The binder covers a stretch of loops, short strands and a helix on an SseB protein N-terminal domain-containing protein from Eubacteriales. It is an acidic surface, with aspartates and glutamates set among prolines, leucines and aromatic rings. The binder is an antibody Fv, and residues are numbered sequentially along each chain. All structures and outcomes here are model predictions, and none comes from an experiment.

Target: MDEYKNFTEEMLKDGSTLCYLKHRFLSKKTREQLDWLLACLRDSVLIVPTLPVSGKPDFLESDDGVRFLPVFSQEKQLPPDYMEEFDLRRMGIEECVGLAKEYPDCSGLVLDGFTEAMIIEYDLTDAILRIPSRLHPKEEEKGDAEA

Starting design: VH: QVQLQQSDAELVKPGASVKISCKASGYKSTNYFVHWAKQKPEQGLEWIGYIIPEEGATKYNEKFKGKATLTADKSSSTAYMQLNSLTSEDSAVYFCKRTSSPHWGQGTTLTVSS VL: DIQMTQSPASLSVSVGETVTITCRASENVDKYLAWYQQKQGKSPQLLVYAASKLVDGVPSRFSGSGSGTQYSLKINSLQSEDFGSYYCQHAYNRIRTFGGGTRLEIK

The predicted pose of the binder on its target:
């Protein structure tokens, strides 16, 4: 079960593949494990908690006072009351990065911040977004407009 | 690992006001809810309302509008509930609960006695 | 306002028995339902959230079920430490209305 390069929507549906690849990378930190993880993140749907009226996202603050947009691989990664208090939005990585950048004091994303957390700063999010999406390639068609 | 510490028990006279505090420690989240509930001796629990300290937004059970006022101090991670025009019906234990805590705070006993 | 009707109000049972406590909402609460245990003199402690999800550390003899307007908490093989009061609570639309409670007494 080590062939995740061609992720299907079904394989990524519940976030278990992403969570597994995150754990593998954090355990060994090899280039190959990172490449698999980033490819998975590119097409994953992440859970983002937002406030009910304003739509403002939650933030998690590091010990240094640095803030990150919390994103989650699975609902079980959230504290029990997040489902009751926040609106849980499902967003791809591109949308998550766009939302995070609306807030100048946000320095990136944190994946699964209450369990096995992974900080994803903007240099890494830029790297992820350079990977072509395999599941969401809608606007990738070649534009031969100069003809 | 959220820990909640509520202020000490209060003995007050009818007509007075009281302000009960709920301080959280061990937190990293910036946008959280603090809920309050009332429990009269040997009776059930009643939800009072919540505050979102980051935004100052509140929501109240209609039964407690005018009785309770919820505020917060973000810098000290402390939420407050003020109860006005106290009567014997306000004698109860008051609990706070915060996002990410599976438990309500330890409770603050309020006794309104003439 | 959504009303919560919890039954029974009290129950006297022996260690080892299985008990079921029910909670009926006047409107659909869409599984935004929690169960709390409260020992005398203590604060309420969360057992179950989202109708059926067990809080980490809560014994597996506890289980929650239900949807829509009807929900149940089941305690299999009751232990002496399980006595106390139990409350359902809906959390629909961030409102947190409690049921009337069930006092569980060990016979």
């Amino acid at each position: 079960m080590d062939e995740y390069k061609n992720f299907t929507e079904e394989m990524l549906k519940d976030g278990s593949t992403l969570c597994y690849l995150k754990h593998r990378f954090l355990s060994k930190k090899t280039r190959e494990q990172l490449d698999w993880l980033l490819a998975c993140l590119r097409d994953s749907v992440l859970i983002v908690p937002t406030l009910p009226v304003s739509g403002k996202p939650d933030f998690l603050e590091s010990d240094d006072g640095v803030r990150f947009l919390p994103v989650f691989s699975q609902e079980k990664q959230l504290p029990p009351d997040y489902m009751e208090e926040f609106d849980l939005r499902r967003m791809g990585i591109e949308e998550c990065v766009g939302l995070a950048k609306e807030y100048p004091d946000c320095s990136g994303l944190v994946l699964d911040g209450f369990t096995e957390a992974m900080i994803i700063e903007y240099d890494l999010t830029d790297a992820i977004l350079r990977i072509p999406s395999r599941l969401h390639p809608k606007e990738e068609e070649k534009g031969d407009a100069e003809a | 690992q959220v820990q909640l510490q509520q202020s000490d028990a209060e003995l007050v006279k009818p007509g007075a006001s009281v302000k009960i505090s709920c301080k959280a420690s061990g937190y990293k989240s910036t946008n959280y809810f603090v809920h309050w509930a009332k429990q009269k001796p040997e009776q059930g629990l009643e939800w009072i309302g919540y505050i979102i300290p980051e935004e100052g937004a509140t929501k109240y059970n209609e039964k407690f509008k005018g009785k309770a006022t919820l505020t917060a101090d973000k810098s000290s991670s402390t939420a407050y509930m003020q109860l006005n025009s106290l009567t014997s019906e306000d004698s109860a234990v008051y609990f706070c609960k915060r996002t990410s805590s599976p438990h309500w705070g330890q409770g603050t006993t309020l006794t309104v006695s003439s | 306002d959504i009303q919560m009707t919890q039954s029974p109000a009290s129950l006297s049972v022996s260690v080892g028995e299985t008990v079921t406590i029910t909670c009926r909402a006047s409107e659909n609460v869409d599984k935004y339902l929690a169960w709390y245990q409260q020992k005398q003199g203590k604060s309420p402690q969360l057992l179950v959230y989202a109708a059926s999800k067990l809080v980490d550390g809560v014994p597996s003899r506890f289980s929650g079920s239900g949807s829509g307007t009807q929900y149940s908490l089941k305690i299999n093989s009751l232990q002496s430490e399980d006595f106390g009061s139990y409350y359902c609570q809906h959390a629909y639309n961030r409102i947190r209305t409690f049921g009337g409670g069930t006092r569980l007494e060990i016979k």

At the start, heavy-chain CDR-H1 runs alongside target residues Pro57 to Glu61, while CDR-H3 meets Pro79, Asp81, Tyr82 and Glu85. The light chain lies mainly around target Pro80 and Glu84 to Asp87. Each mutant is built on the current lead, initially this design, and compared with it.

## Mutant 1: light-chain 92

Arginine goes in place of light-chain Tyr92, a CDR-L3 residue with no steady target contact. The mutant ranks about the same and is not kept. Arginine makes no lasting contact either, so its charge is probably too distant to benefit from the acidic surface.

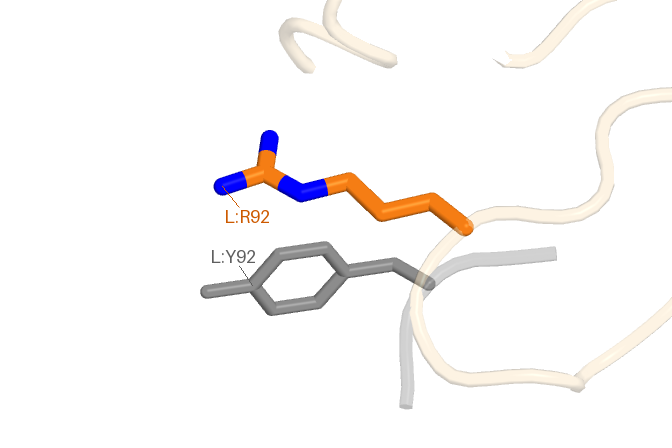
Arginine in place of light-chain Tyr92, with the old side chain gray and the new one orange; target residues, blue in close-ups, are too distant to appear here. Throughout, dashed lines are the polar contacts of just the one model drawn; the description keeps to bonds found in a majority of the models.

## Mutant 2: light-chain 32

This mutant has phenylalanine in place of light-chain Tyr32, which rests against target Glu84 from CDR-L1. Predicted affinity is essentially unchanged, and tyrosine stays. The new ring makes the same contact, suggesting that the hydroxyl adds little.

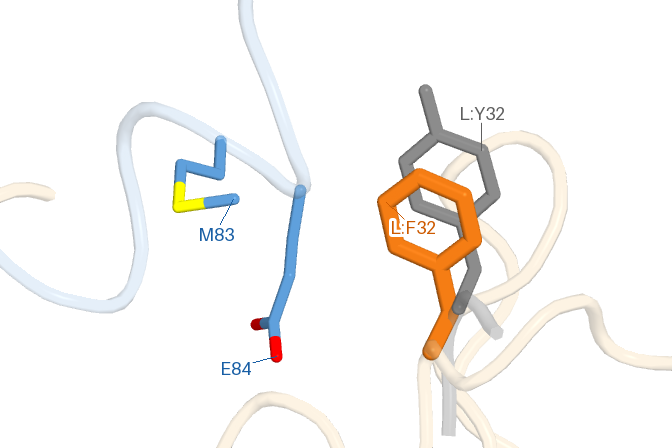
Phenylalanine in place of light-chain Tyr32, near target Met83 and Glu84.

## Mutant 3: heavy-chain 100

In CDR-H3, heavy-chain Ser100 touches target Pro79 and hydrogen-bonds through its backbone to Asp81. With phenylalanine in its place, the design ranks better and becomes the current lead.

The backbone bond survives, and the ring lies against target Pro79, Asp81, Tyr82 and Phe114, while neighboring heavy-chain Thr99 gives up its Tyr82 contact. Phenylalanine likely fills a largely nonpolar recess that serine is too small to occupy.

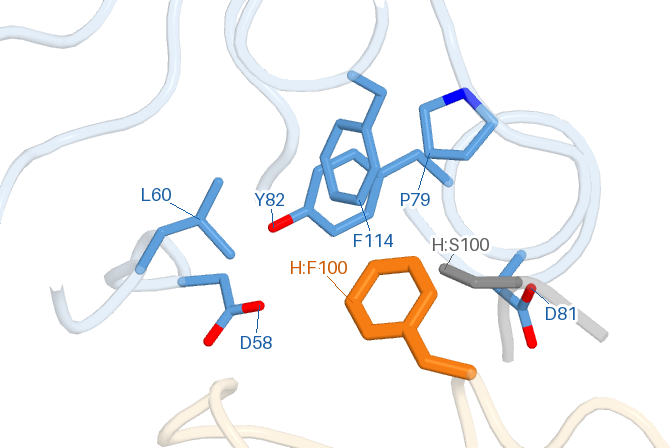
Phenylalanine in place of heavy-chain Ser100, among target Pro79, Asp81, Tyr82 and Phe114.

## Mutant 4: light-chain 94

Next comes tyrosine in place of light-chain Arg94, a CDR-L3 residue that touches target Pro52 and forms a salt bridge with Asp87. The ranking holds level, so the lead keeps arginine. Tyrosine contacts Pro52 and Glu85 and hydrogen-bonds to Asp87. Either these contacts compensate, or the salt bridge is worth little.

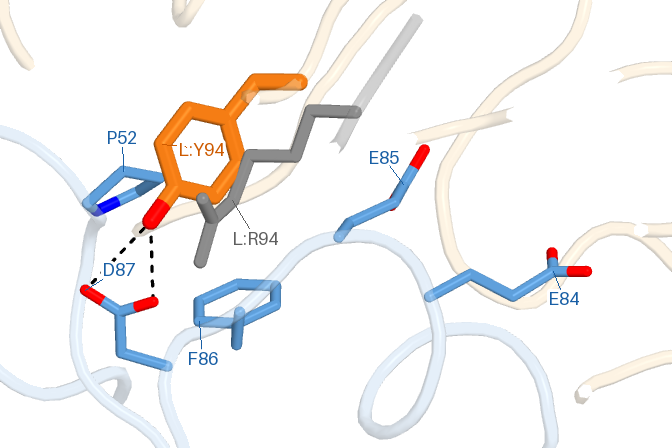
Tyrosine in place of light-chain Arg94, beside target Pro52, Glu85 and Asp87.

## Mutant 5: heavy-chain 99 and 100, light-chain 49

Valine goes in place of heavy-chain Thr99, which touches target Asp81 and hydrogen-bonds to Glu85. With it come tryptophan in place of heavy-chain Phe100, in the recess by target Tyr82, and arginine in place of light-chain Tyr49, a framework residue against target Pro80.

The combination ranks far worse and is dropped. It yields no reliable model of the complex, so there are no new contacts to read. Valine cannot make threonine's side-chain hydrogen bond and tryptophan may be too bulky, but the effects cannot be separated.

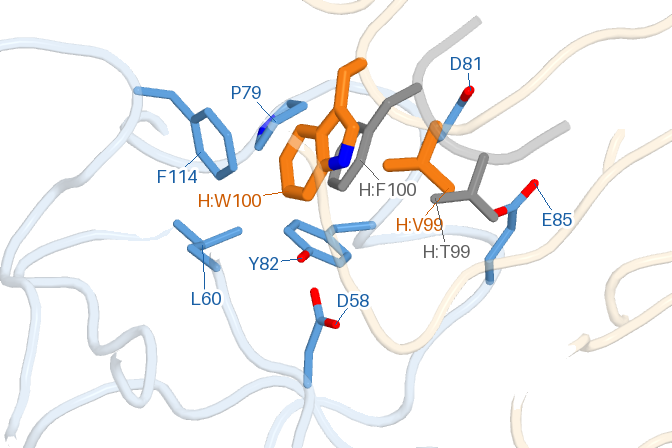
Valine in place of heavy-chain Thr99 and tryptophan in place of Phe100, near target Asp81, Tyr82, Glu85 and Phe114.

## Mutant 6: heavy-chain 28 and 33, light-chain 49

Here CDR-H1 carries tyrosine in place of heavy-chain Lys28, whose backbone pairs with that of target Glu61, and asparagine in place of heavy-chain Phe33, which lies against target Leu51, Pro52, Glu85 and Phe86. Tryptophan also goes in place of light-chain Tyr49, by target Pro80.

Predicted affinity is far lower, and the lead stands. The binder finds no dependable position on the target. Losing the well-packed ring at 33 is a plausible cause, though either other mutation could contribute.

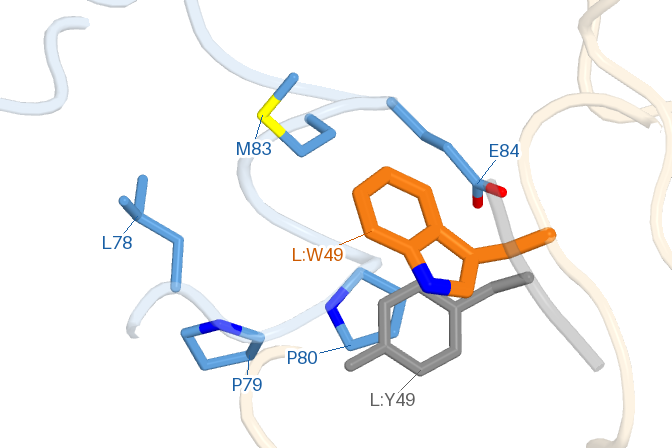
Tryptophan in place of light-chain Tyr49, near target Pro80, Met83 and Glu84.

## Mutant 7: heavy-chain 52

Leucine in place of heavy-chain Ile52 reshapes a CDR-H2 side chain that touches target Leu51. The result is a tie, and isoleucine stays. Leucine reaches both Leu51 and Pro52, while heavy-chain Phe33 loses touch with Leu51. The two similar hydrophobic residues seem to cover this patch about equally well.

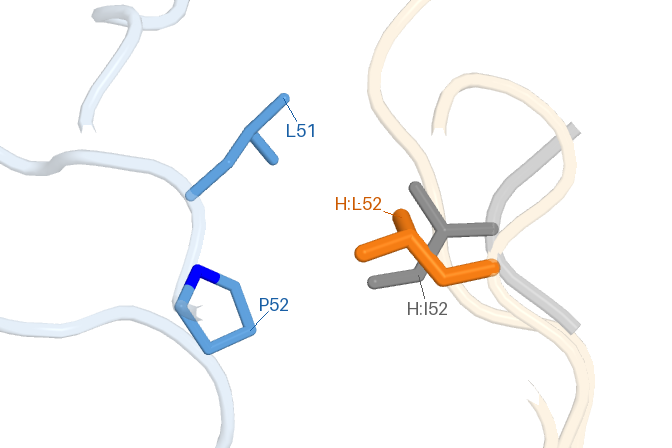
Leucine in place of heavy-chain Ile52, beside target Leu51 and Pro52.

## Mutant 8: heavy-chain 33 and 100, light-chain 94

This mutant puts isoleucine in place of heavy-chain Phe33, by target Leu51 and Phe86, and proline in place of heavy-chain Phe100, by target Tyr82 and Phe114. It also has glycine in place of light-chain Arg94, the partner of target Asp87.

It ranks far worse and is discarded, with no trustworthy bound arrangement. Both rings are gone, and proline has no backbone NH to offer target Asp81, but this mutant alone cannot say which loss matters.

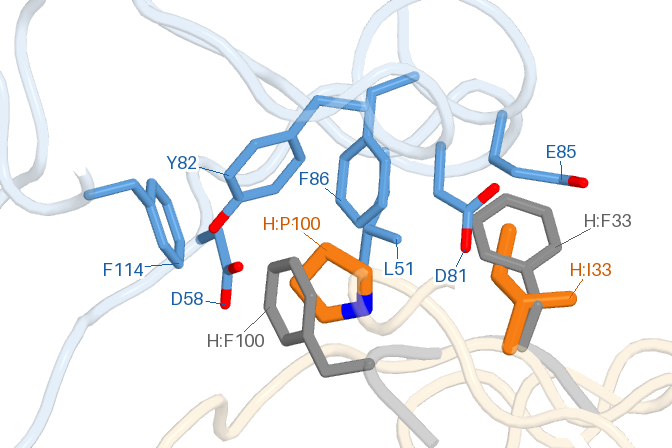
Isoleucine in place of heavy-chain Phe33 and proline in place of Phe100, near target Leu51, Asp81, Tyr82 and Phe86.

## Mutant 9: heavy-chain 33

Now isoleucine in place of heavy-chain Phe33 is tried alone, replacing the ring that spans target Leu51, Pro52, Glu85 and Phe86. Predicted affinity is far lower, so phenylalanine stays.

Isoleucine retains only the Glu85 contact, and heavy-chain Thr99 loses its hydrogen bond to that glutamate. Hydrophobicity is apparently not enough here: the site seems to need the reach and flat face of a ring. This mutation could by itself account for mutant 8.

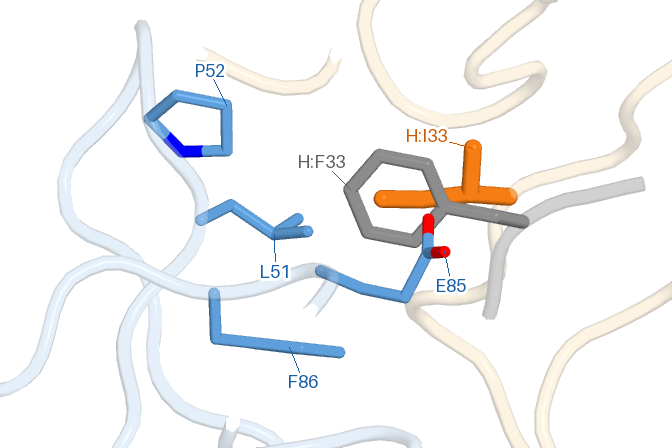
Isoleucine in place of heavy-chain Phe33, with target Leu51, Pro52, Glu85 and Phe86.

## Mutant 10: light-chain 94

Glycine in place of light-chain Arg94, also on its own, removes the side chain that meets target Pro52 and Asp87. The mutant ranks about the same and is not adopted. Glycine has no steady contact with the target. Since arginine, tyrosine and glycine all fare alike, the salt bridge looks dispensable, perhaps because water competes for both charges.

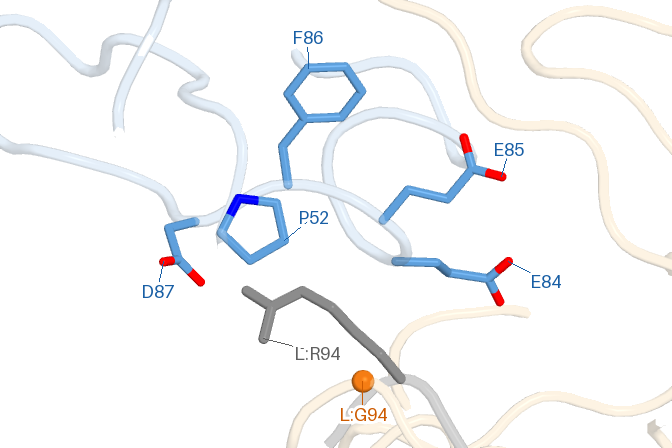
Glycine in place of light-chain Arg94, near target Pro52 and Asp87.

## Mutant 11: heavy-chain 99

Heavy-chain Thr99 touches target Asp81 and hydrogen-bonds to Glu85. With isoleucine in its place, the design ranks worse, and threonine is retained.

Isoleucine contacts target Asp81, Tyr82 and Phe86 but cannot make the hydrogen bond, and heavy-chain Phe100 trades its packing against Asp81 for Leu60. The added nonpolar contact probably fails to repay the cost of depriving a carboxylate of its partner.

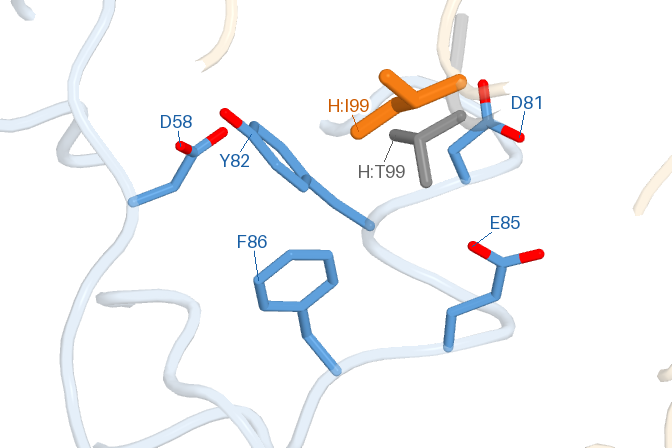
Isoleucine in place of heavy-chain Thr99, among target Asp81, Tyr82, Glu85 and Phe86.

## Mutant 12: heavy-chain 30

Isoleucine goes in place of heavy-chain Thr30 in CDR-H1. The threonine rests against target Phe59 and Arg67, and both its backbone and its hydroxyl hydrogen-bond to Asp58 and Phe59. Predicted affinity is higher, making this the current lead.

The hydroxyl's bonds disappear, while the backbone bonds and the packing remain. A larger nonpolar side chain may suit the Phe59 ring and the aliphatic stem of Arg67 better. The same swap costs at position 99, so a hydroxyl's value seems to depend on its surroundings.

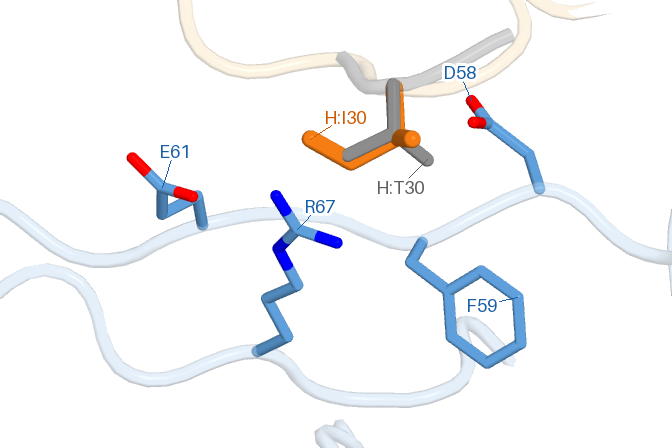
Isoleucine in place of heavy-chain Thr30, with target Asp58, Phe59, Glu61 and Arg67.

## Mutant 13: heavy-chain 30, 33 and 99

Serine in place of heavy-chain Ile30 alters the side chain against target Phe59 and Arg67. It comes with isoleucine in place of both heavy-chain Phe33, by target Leu51 and Phe86, and heavy-chain Thr99, the partner of target Glu85. This mutant ranks far worse and is set aside.

Serine makes side-chain hydrogen bonds to Asp58 and Phe59 but loses Arg67. Ile33 touches only Glu85, and Ile99 only Asp81. Both isoleucines already hurt individually, so serine's share is unknown.

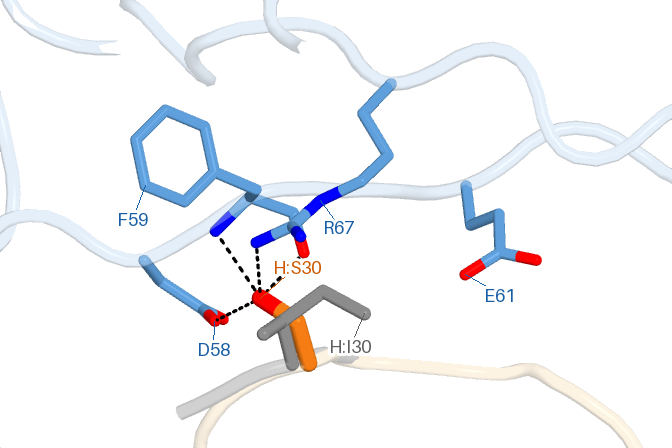
Serine in place of heavy-chain Ile30, near target Asp58, Phe59 and Arg67.

## Mutant 14: heavy-chain 30, 33 and 100

The heavy chain takes methionine in place of Ile30, lysine in place of Phe33 and leucine in place of Phe100. The old residues lie against target Phe59, Leu51 and Tyr82 respectively, among others. Predicted affinity drops far below that of the lead, which is kept.

No convincing complex emerges. Lysine likely suits the partly nonpolar site at 33 poorly despite nearby target Glu85, though the other mutations are not tested alone.

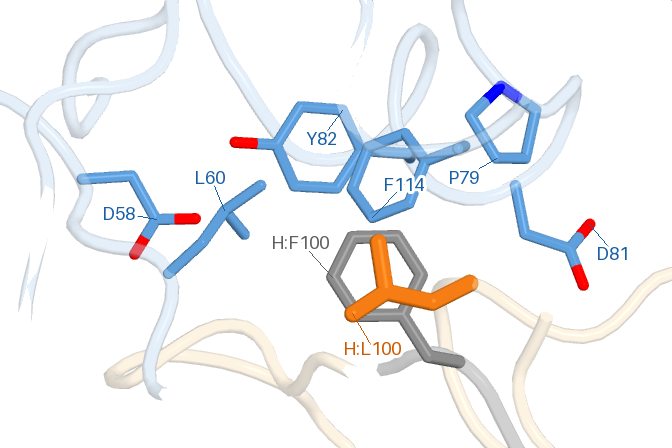
Leucine in place of heavy-chain Phe100, near target Pro79, Asp81, Tyr82 and Phe114.

## Mutant 15: heavy-chain 29

Methionine goes in place of heavy-chain Ser29, a CDR-H1 residue that hydrogen-bonds to target Asp58. The mutant ranks far worse, and serine stays.

Methionine only grazes Asp58, and the effect spreads. Heavy-chain Lys28 loses its backbone bond to target Glu61, and heavy-chain Ile30 loses its backbone bonds to Asp58 and Phe59. The small serine probably lets the loop sit close enough for this whole network to form.

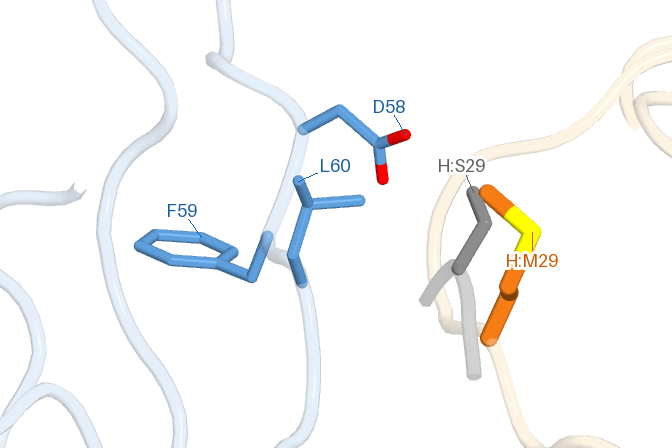
Methionine in place of heavy-chain Ser29, beside target Asp58, Phe59 and Leu60.

## Mutant 16: light-chain 91

This mutant has serine in place of light-chain Ala91, a CDR-L3 residue with no steady target contact in the current lead. Predicted affinity hardly moves, and the mutation is not carried forward. Serine just brushes target Glu84, apparently too lightly to matter.

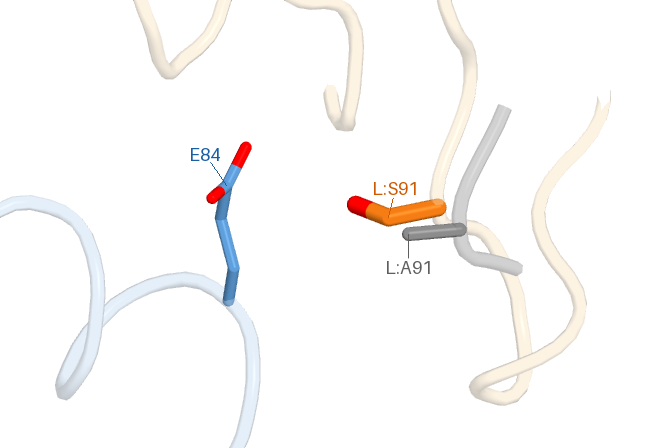
Serine in place of light-chain Ala91, near target Glu84.

## Mutant 17: heavy-chain 28 and 31, light-chain 91

Threonine goes in place of heavy-chain Lys28, which touches target Glu61 and pairs with its backbone. Methionine goes in place of heavy-chain Asn31, which contacts target Leu51 and Asp58 and hydrogen-bonds to Pro57 and Asp58. Serine again goes in place of light-chain Ala91, which has no steady contact. The combination ranks better and becomes the current lead.

Thr28 keeps the backbone pairing. Met31 gives up the bond to Pro57, holds its other contacts and also reaches target Lys56. Ser91 makes no lasting contact and is neutral alone, so the gain probably comes from CDR-H1. Methionine's longer nonpolar reach is a candidate, but neither heavy-chain mutation is isolated.

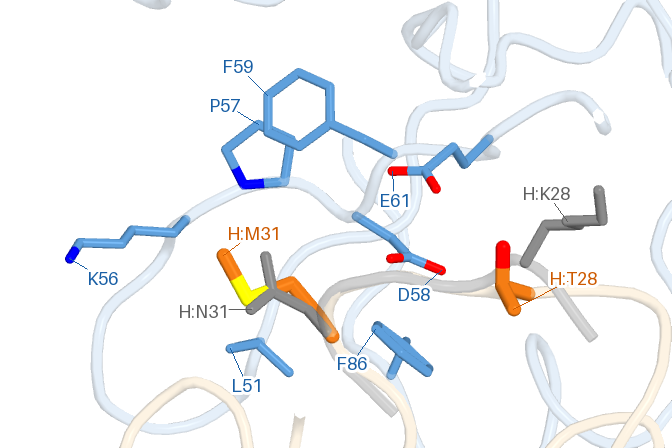
Threonine in place of heavy-chain Lys28 and methionine in place of Asn31, along target Leu51, Lys56, Asp58 and Glu61.

## What the target wants

Mutant 17 is the best design overall. It ranks far better than the start, and its interface is predicted with confidence. It carries heavy-chain Thr28, Ile30, Met31 and Phe100, plus light-chain Ser91.

Final design: VH: QVQLQQSDAELVKPGASVKISCKASGYTSIMYFVHWAKQKPEQGLEWIGYIIPEEGATKYNEKFKGKATLTADKSSSTAYMQLNSLTSEDSAVYFCKRTFSPHWGQGTTLTVSS VL: DIQMTQSPASLSVSVGETVTITCRASENVDKYLAWYQQKQGKSPQLLVYAASKLVDGVPSRFSGSGSGTQYSLKINSLQSEDFGSYYCQHSYNRIRTFGGGTRLEIK

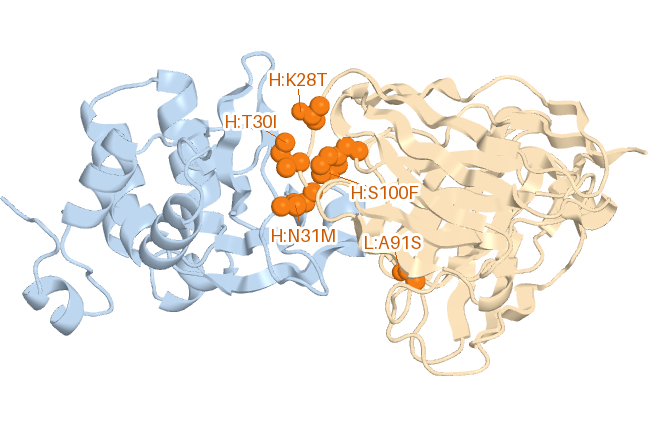
The final complex, with the target pale blue, the binder pale orange and the side chains that differ from the start as orange spheres.

The predictions favor an interface carried by CDR-H1 and CDR-H3. On the heavy chain, they favor aromatic rings at 33, against target Leu51, Pro52, Glu85 and Phe86, and at 100, in the recess by target Pro79, Tyr82 and Phe114. Position 30 prefers nonpolar isoleucine to threonine against target Phe59 and Arg67, while Thr28 and Met31 are supported only in combination.

Small hydroxyl side chains are favored at heavy-chain 29 and 99, facing target Asp58 and Glu85. Heavy-chain His35 and Lys97 also hold target Glu85 and Asp81, but are untested. The single mutations tried at heavy-chain 52 and light-chain 32, 91, 92 and 94 make little difference.

The predictions argue against removing the ring at heavy-chain 33, putting bulky nonpolar residues at 29 or 99, or disturbing the backbone pairing between CDR-H1 and the target. Acidic as this surface is, the modelled gains come without any added positive charge.